# Side-chain changes in a minibinder against RsfS

The target is the ribosomal silencing factor RsfS from Bacillota.

Target sequence: MDKENYLEIAQIAVKAIDSKRGDDIEVIKVSDITVLTDYFVIATANSNTQLKAIADEVEYKLSEAGYEPHHIEGERSEWVCLDYAGCVIHILLKQQRGFYQIERLWEDGEKINIDDIIVKE

Starting binder sequence: QRKKIEKIYKEFLKISKKNIKKAKKEDPKAYRRILQFKELAEKFVETGDGYYSLKYDFNLVYLKDLKPFQ

This is the structural model for those sequences.
């Protein structure tokens, strides 16, 4: 298992999400707390149209870099999960993110600094 | 999807019933996470959505908070 590849997947996903103006983007390293994956990426979309655009861009950019998903769930819902094995990407509408608060259980993970790869303002 | 969510939730309830008193006494942080997961999983059961989140969340709670007390 190559940790550098999964971090690269997370970074490409963050850039793709940001390019489609996704909000509240977090990357959490969880390899020390679970065996199923190494990174969670969590982001907020403000509409179903934007959610689909973000998910499509993430998949497109990752495929362009040579990464294919293990599974994609919820492509027509208010919550899309893109599973790249060692990196799992969650995109939720704002209301669903606030309702579920899925990142609370992963708060013991290491938050990865992404300020240098997102476009502020 | 809903059937898979309900199966994981039922398994969690069986395991947590055996261990929750011991976790409360011996590891309050684990006890809190077990309760947080229960609340979250009930939301997934209610909506029928969130299977992949539930799968990863249960793995974490199982490995850290439930398995050590079995």
């Amino acid at each position: 298992m190559d940790k550098e590849n999964y971090l690269e997947i997370a970074q490409i996903a963050v850039k793709a999400i940001d390019s489609k103006r996704g909000d509240d983007i977090e990357v959490i390293k969880v390899s020390d707390i679970t065996v199923l994956t190494d990174y969670f990426v969590i982001a907020t979309a403000n509409s179903n149209t934007q959610l689909k655009a973000i998910a499509d861009e993430v998949e497109y950019k990752l495929s362009e870099a040579g990464y294919e998903p293990h599974h994609i769930e919820g492509e027509r819902s208010e919550w899309v999960c893109l599973d790249y094995a060692g990196c799992v990407i969650h995109i939720l509408l704002k209301q669903q993110r606030g309702f579920y608060q899925i990142e609370r259980l992963w708060e013991d993970g290491e938050k990865i600094n992404i300020d240098d790869i997102i476009v502020k303002e | 999807q809903r059937k898979k969510i309900e199966k994981i939730y039922k398994e969690f309830l069986k395991i947590s019933k055996k261990n929750i008193k011991k976790a409360k006494k011996e590891d309050p942080k684990a006890y809190r996470r077990i309760l947080q997961f229960k609340e979250l999983a009930e939301k997934f059961v209610e909506t029928g959505d969130g299977y992949y989140s539930l799968k990863y969340d249960f793995n974490l709670v199982y490995l850290k908070d439930l398995k050590p007390f079995q």

Every structure and every shift in binding described here is a computed prediction, untested by experiment.

## Round 1: S53T and L60Q

Q: On helix 3 of the starting binder, our first template, Ser53 rests against the target's Trp79 and Leu60 against its Trp106. True or false: S53T with L60Q would boost affinity.

A: True, predicted affinity rises sharply, and this becomes the template. Thr53 keeps the Trp79 contact and hydrogen-bonds to target Glu73, as do the backbones of binder Tyr51 and Tyr52. Gln60 lies against target Thr34 and Leu36, hydrogen-bonding to the threonine. These polar links plausibly outweigh a lost hydrogen bond between binder Tyr56 and target Asp83.

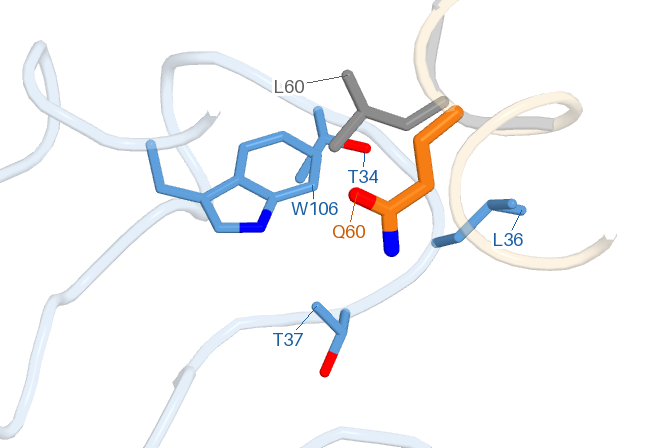
L60Q, with the old binder laid onto the new pose: old side chain gray, new one orange, and target Thr34, Leu36, Thr37 and Trp106 blue. Here and below, any dashes link polar atoms that lie close in one sampled model; some don't hold up in repeat predictions, and the text doesn't count them.

## Round 2: K29S and Q36M

Q: On helix 2, Lys29 grazes target Asp108, and Gln36 hydrogen-bonds to target Glu107. Give me a call on K29S with Q36M: keep, cut, or indifferent?

A: Cut; predicted binding worsens greatly, and no reliable complex emerges. Methionine cannot replace the amide's hydrogen bond, and serine removes a positive charge near an acidic loop, so either could contribute.

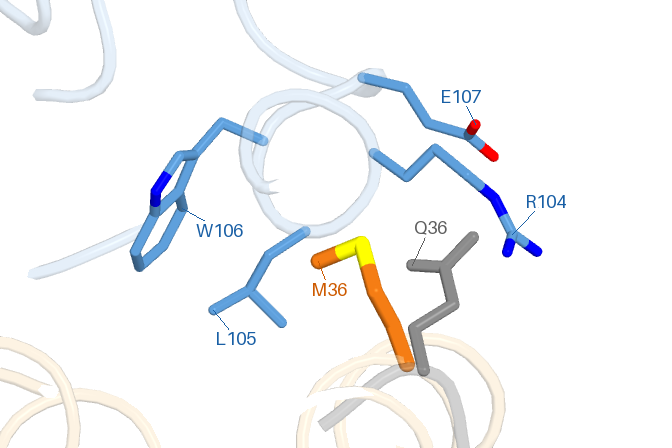
Q36M laid onto the template's pose, near target Arg104, Leu105, Trp106 and Glu107.

## Round 3: E39R and Q60L

Q: Glu39 on helix 2 forms a salt bridge with target Arg104, while Gln60 meets target Thr34 and Leu36. Does E39R with Q60L help or hurt?

A: It hurts badly in the prediction, leaving the binder's placement uncertain. Arginine would face a like charge, and leucine's side chain cannot hydrogen-bond to Thr34, but the two effects are not separated here.

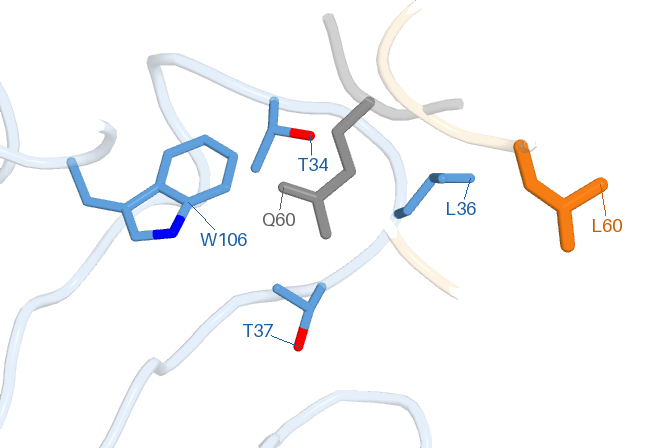
Q60L laid onto the template's pose, near target Thr34, Leu36, Thr37 and Trp106.

## Round 4: Y56L and Q60S

Q: Tyr56 on helix 3 hydrogen-bonds to the target's Leu36 backbone and leans on its Thr37 and Val88; Gln60 bonds to target Thr34. What does Y56L with Q60S do to affinity?

A: It lowers predicted affinity steeply. There is no dependable structure to inspect, but shortening neighbouring side chains together may leave this target loop poorly supported.

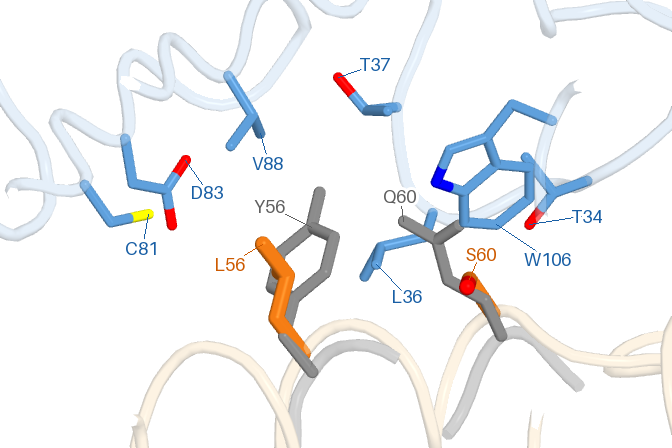
Y56L and Q60S with target residues including Thr34, Leu36, Thr37 and Val88.

## Round 5: D57H

Q: Asp57 on helix 3 touches target Leu105. After D57H, how well does this binder bind?

A: About as well as before, by prediction, so the template keeps Asp57. His57 nestles among target Phe40, Ile102, Leu105 and Trp106, hydrogen-bonding to that tryptophan and to target His90. The richer contacts do not explain the flat result.

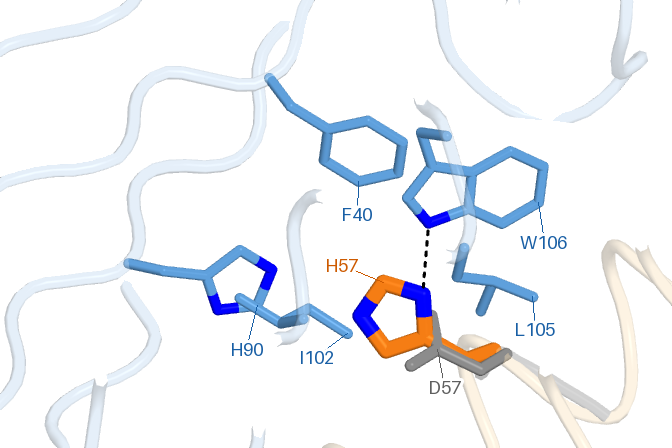
D57H among target Phe40, His90, Ile102, Leu105 and Trp106.

## Round 6: L40S and Y52N

Q: Leu40 on helix 2 sits against target Tyr100. Tyr52 on helix 3 lies along target His71, Glu73 and Asp83, hydrogen-bonding to both acids. Might you tell me whether L40S with Y52N makes a weaker binder?

A: Yes, a far weaker one is predicted, with no trustworthy pose. Both changes replace a large side chain with a smaller polar one, probably sacrificing buried surface.

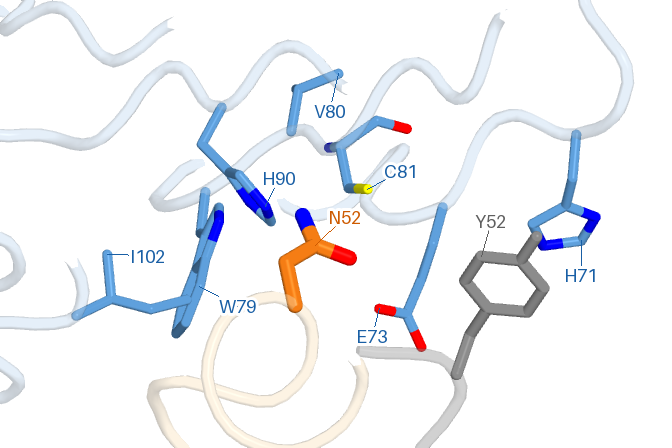
Y52N laid onto the template's pose, near target His71, Glu73, Trp79 and Cys81.

## Round 7: Q60L

Q: Gln60 touches target Leu36 and hydrogen-bonds to target Thr34. True or false: Q60L alone would boost affinity.

A: False; predicted affinity drops a long way. Leu60 retains only Leu36, binder Tyr51 and Thr53 lose their backbone bonds to target Glu73, and binder Leu63 leaves target Val35. In this template, glutamine seems to help seat the whole helix, which suggests it mattered in round 1.

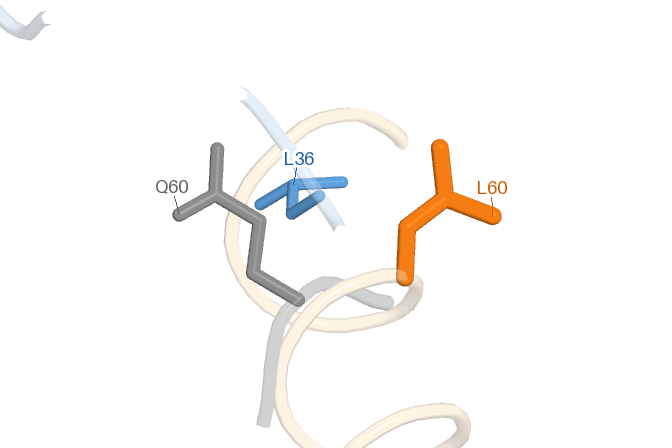
Q60L beside target Leu36, with the old binder laid onto the new pose.

## Round 8: Q60I

Q: Start again from Gln60, with its hydrogen bond to target Thr34. Your call on Q60I: keep, cut, or indifferent?

A: Cut; computed binding is much worse, and the binder cannot be placed with confidence. Isoleucine, like leucine, lacks the polar tip that this template appears to rely on.

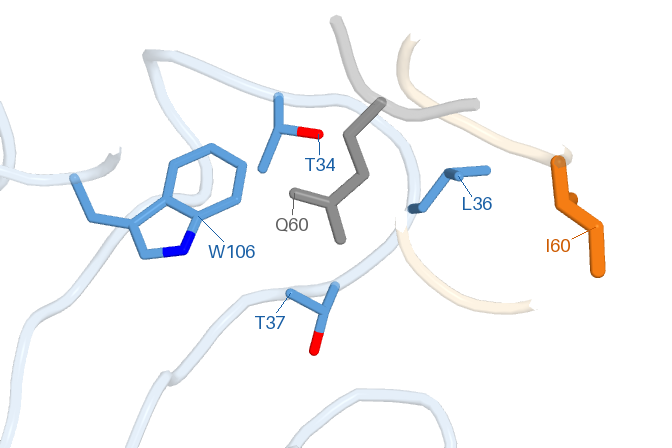
Q60I laid onto the template's pose, near target Thr34, Leu36, Thr37 and Trp106.

## Round 9: R32V and K43G

Q: On helix 2, Arg32 forms salt bridges with target Glu107 and Asp108. Lys43 lies across target Phe99 and Tyr100, hydrogen-bonding to the Phe99 backbone. Does R32V with K43G help or hurt?

A: It hurts predicted binding severely, and no convincing pose remains. Valine cannot pair with acids, while glycine removes a side chain and tends to loosen helices. Either could be responsible.

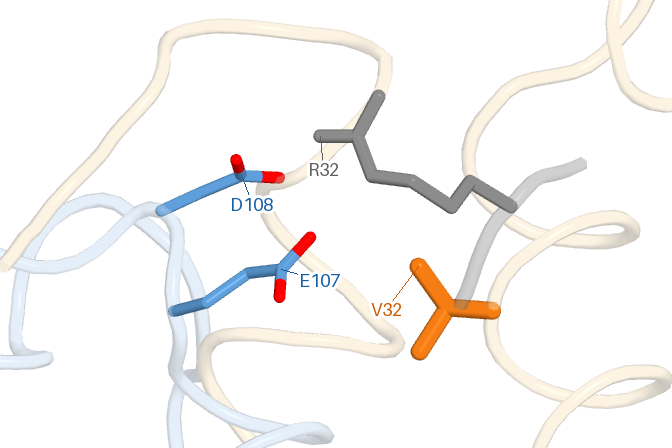
R32V laid onto the template's pose, beside target Glu107 and Asp108.

## Round 10: E39R and Y56L

Q: Glu39 pairs with target Arg104, and Tyr56 meets target Leu36, Thr37 and Val88. Tell me what E39R with Y56L does to affinity.

A: It is predicted to lower it greatly, with the complex left unresolved. E39R also appeared in round 3, making charge repulsion a suspect, though neither round isolates it.

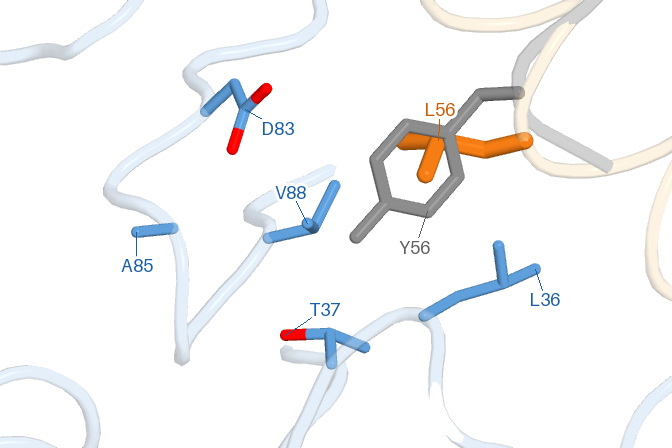
Y56L with target Leu36, Thr37, Asp83, Ala85 and Val88.

## Round 11: R33E and K64I

Q: Arg33 on helix 2 forms a salt bridge with target Asp108, and Lys64 on helix 3 touches target Ile33. After R33E with K64I, how well does this binder bind?

A: Much less well, the prediction says, and it offers no firm pose. Turning an attraction to Asp108 into a repulsion is a likely cause, but K64I may share the blame.

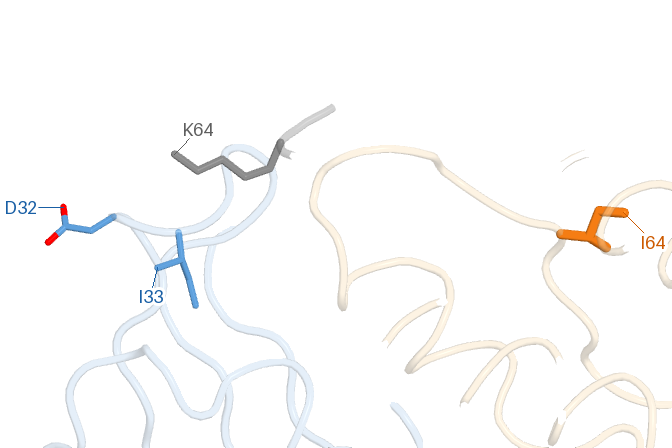
K64I laid onto the template's pose, beside target Asp32 and Ile33.

## Round 12: Y56L and L63E

Q: Tyr56 bonds to the target's Leu36 backbone and touches its Thr37 and Val88. Further along helix 3, Leu63 covers target Val35 and Leu36. I wonder, does Y56L with L63E make a weaker binder?

A: Not weaker; it is predicted to be stronger, in fact, and becomes the template. Leu56 fits against target Asp83 and Val88, while Glu63 keeps the old leucine's partners. Binder Arg32 and Lys43 gain hydrogen bonds to the target backbone, and Gln60 stops packing against target Thr34. Since Y56L fared badly in other pairings, its effect may depend on its neighbours, or L63E may supply the gain.

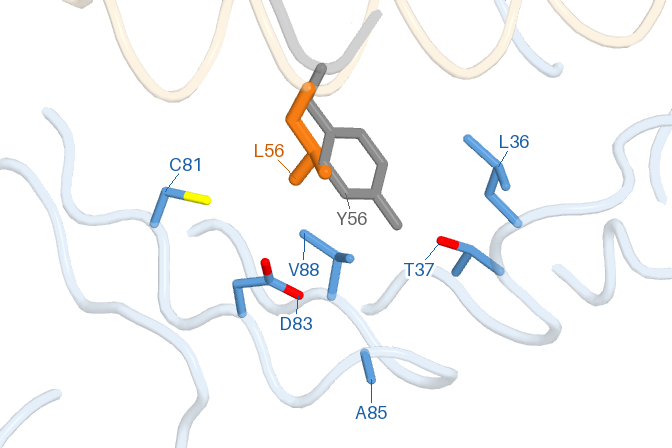
Y56L with target residues including Leu36, Thr37, Asp83 and Val88.

## Round 13: Q60L and K64A

Q: Gln60 now rests on target Leu36 and Trp106, and Lys64 on target Ile33 and Thr34. True or false: Q60L with K64A would boost affinity.

A: True, predicted affinity goes up, and both changes join the template. Leu60 reaches a largely nonpolar patch of target Leu36, Thr37, Phe40 and Trp106, while Ala64 still touches Ile33. Unlike in round 7, glutamine has no Thr34 hydrogen bond to lose, and the smaller residue at binder position 56 may let leucine settle deeper. K64A could also contribute.

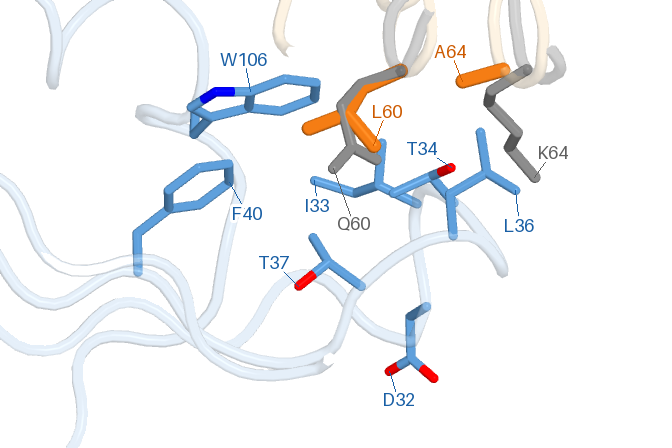
Q60L and K64A with target residues including Ile33, Leu36, Phe40 and Trp106.

## Round 14: D57H

Q: Asp57 still lies against target Leu105. Give me a call on D57H in this template: keep, cut, or indifferent?

A: Keep; predicted binding improves, and the template takes His57. It contacts target Phe40, His90, Ile102, Leu105 and Trp106, hydrogen-bonding to His90 and Trp106. A polar ring plausibly suits this greasy pocket better than a charged carboxylate. Similar contacts brought no gain in round 5, so the benefit seems to depend on the intervening helix 3 changes.

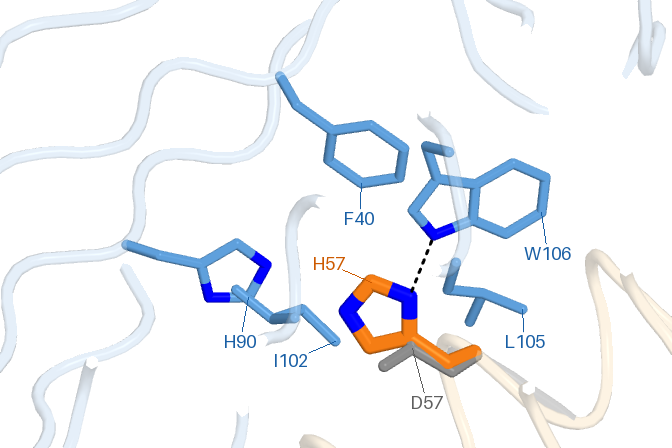
D57H among target Phe40, His90, Ile102, Leu105 and Trp106.

## Round 15: Y52N and L60F

Q: Tyr52 spans target His71, Glu73 and Asp83, and Leu60 meets target Leu36, Thr37, Phe40 and Trp106. Does Y52N with L60F help or hurt?

A: It hurts predicted binding. Asn52 adds a hydrogen bond to Glu73 but no longer reaches Asp83. Phe60 keeps leucine's partners and adds target Val88. Losing Asp83 may be the cost, or the larger ring may crowd its site.

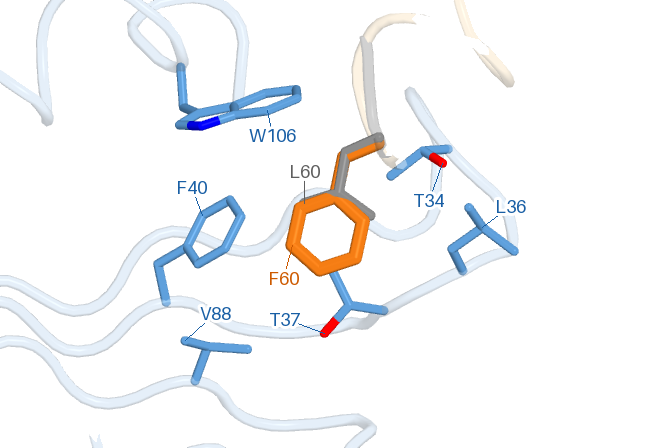
L60F with target residues including Leu36, Phe40, Val88 and Trp106.

## Round 16: K29M and R33L

Q: Lys29 only brushes target Asp108, whereas Arg33 forms a salt bridge with it and lies against target Ile33, Leu105 and Trp106. What does K29M with R33L do to affinity?

A: It lowers computed affinity drastically, and no credible pose is found. Both changes remove positive charge near Asp108; the closer contacts of Arg33 make it the likelier loss.

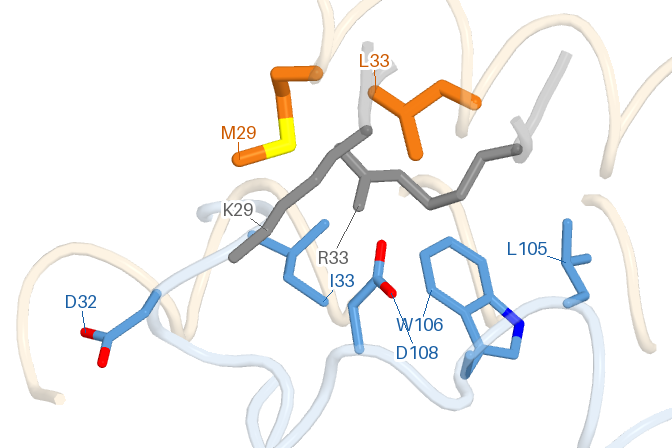
K29M and R33L laid onto the template's pose, near target Ile33, Leu105, Trp106 and Asp108.

## Round 17: R33H and L40V

Q: Arg33 pairs with target Asp108, and Leu40 presses on target Tyr100 and Ile102. After R33H with L40V, how well does this binder bind?

A: It is expected to bind far less well. His33 touches target Leu105 and Trp106 and bonds to the Leu105 backbone, but the salt bridge is gone. Val40 scarcely reaches the target, and binder Arg32 loses its bonds to the target backbone. Despite new polar contacts from binder Gln36 and Glu39, lost charge and reach probably dominate.

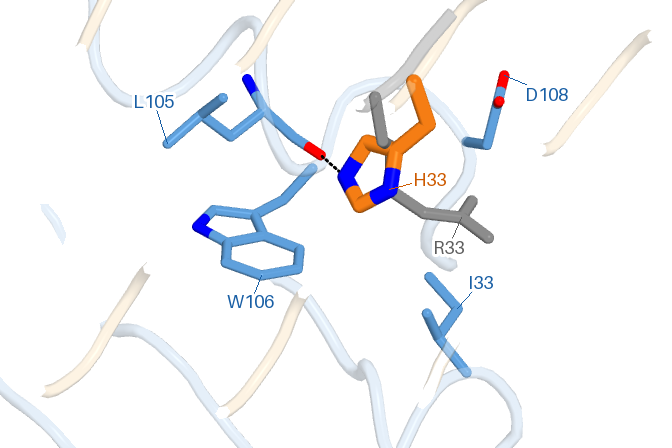
R33H with target Ile33, Leu105, Trp106 and Asp108.

## The best design and what RsfS wants

The round 14 template ranks highest. It carries S53T, Y56L, D57H, L63E and K64A, with position 60 back at leucine. Its interface is confidently modelled, and its predicted binding is far better than that of the start.

Final binder sequence: QRKKIEKIYKEFLKISKKNIKKAKKEDPKAYRRILQFKELAEKFVETGDGYYTLKLHFNLVYEADLKPFQ

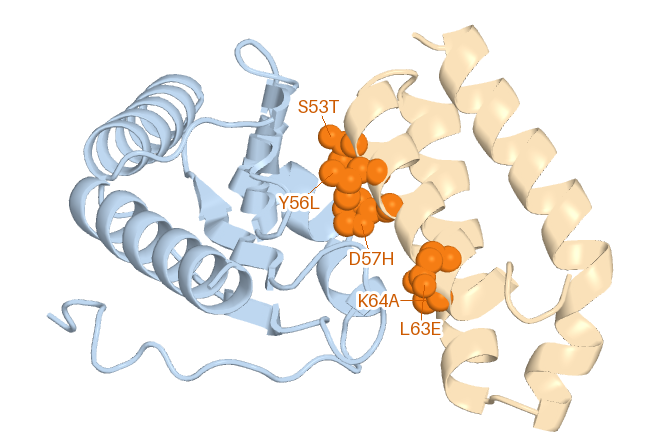
The whole final complex, with the target pale blue, the binder pale orange and side chains that differ from the start as orange spheres.

On binder helix 3, the predictions favor Tyr52 and Thr53 for hydrogen bonds around target Glu73, followed by Leu56, His57 and Leu60 against the mostly nonpolar surface around target Phe40, Val88 and Trp106. Glu63 and Ala64 meet the target loop from Ile33 to Leu36, though neither was tested alone. These choices appear coupled: position 60 prefers glutamine in the template with Tyr56, and leucine there and histidine at 57 feature in gains only after nearby residues change.

On binder helix 2, the predictions favor long, positive side chains at 32 and 33 facing target Glu107 and Asp108, with Leu40, Lys43, Phe44 and Thr47 covering the target's aromatic pair, Phe99 and Tyr100. Although the evidence comes from paired changes, they argue against removing those charges, placing like charges opposite each other, or shortening the side chains at binder positions 40, 43 and 52.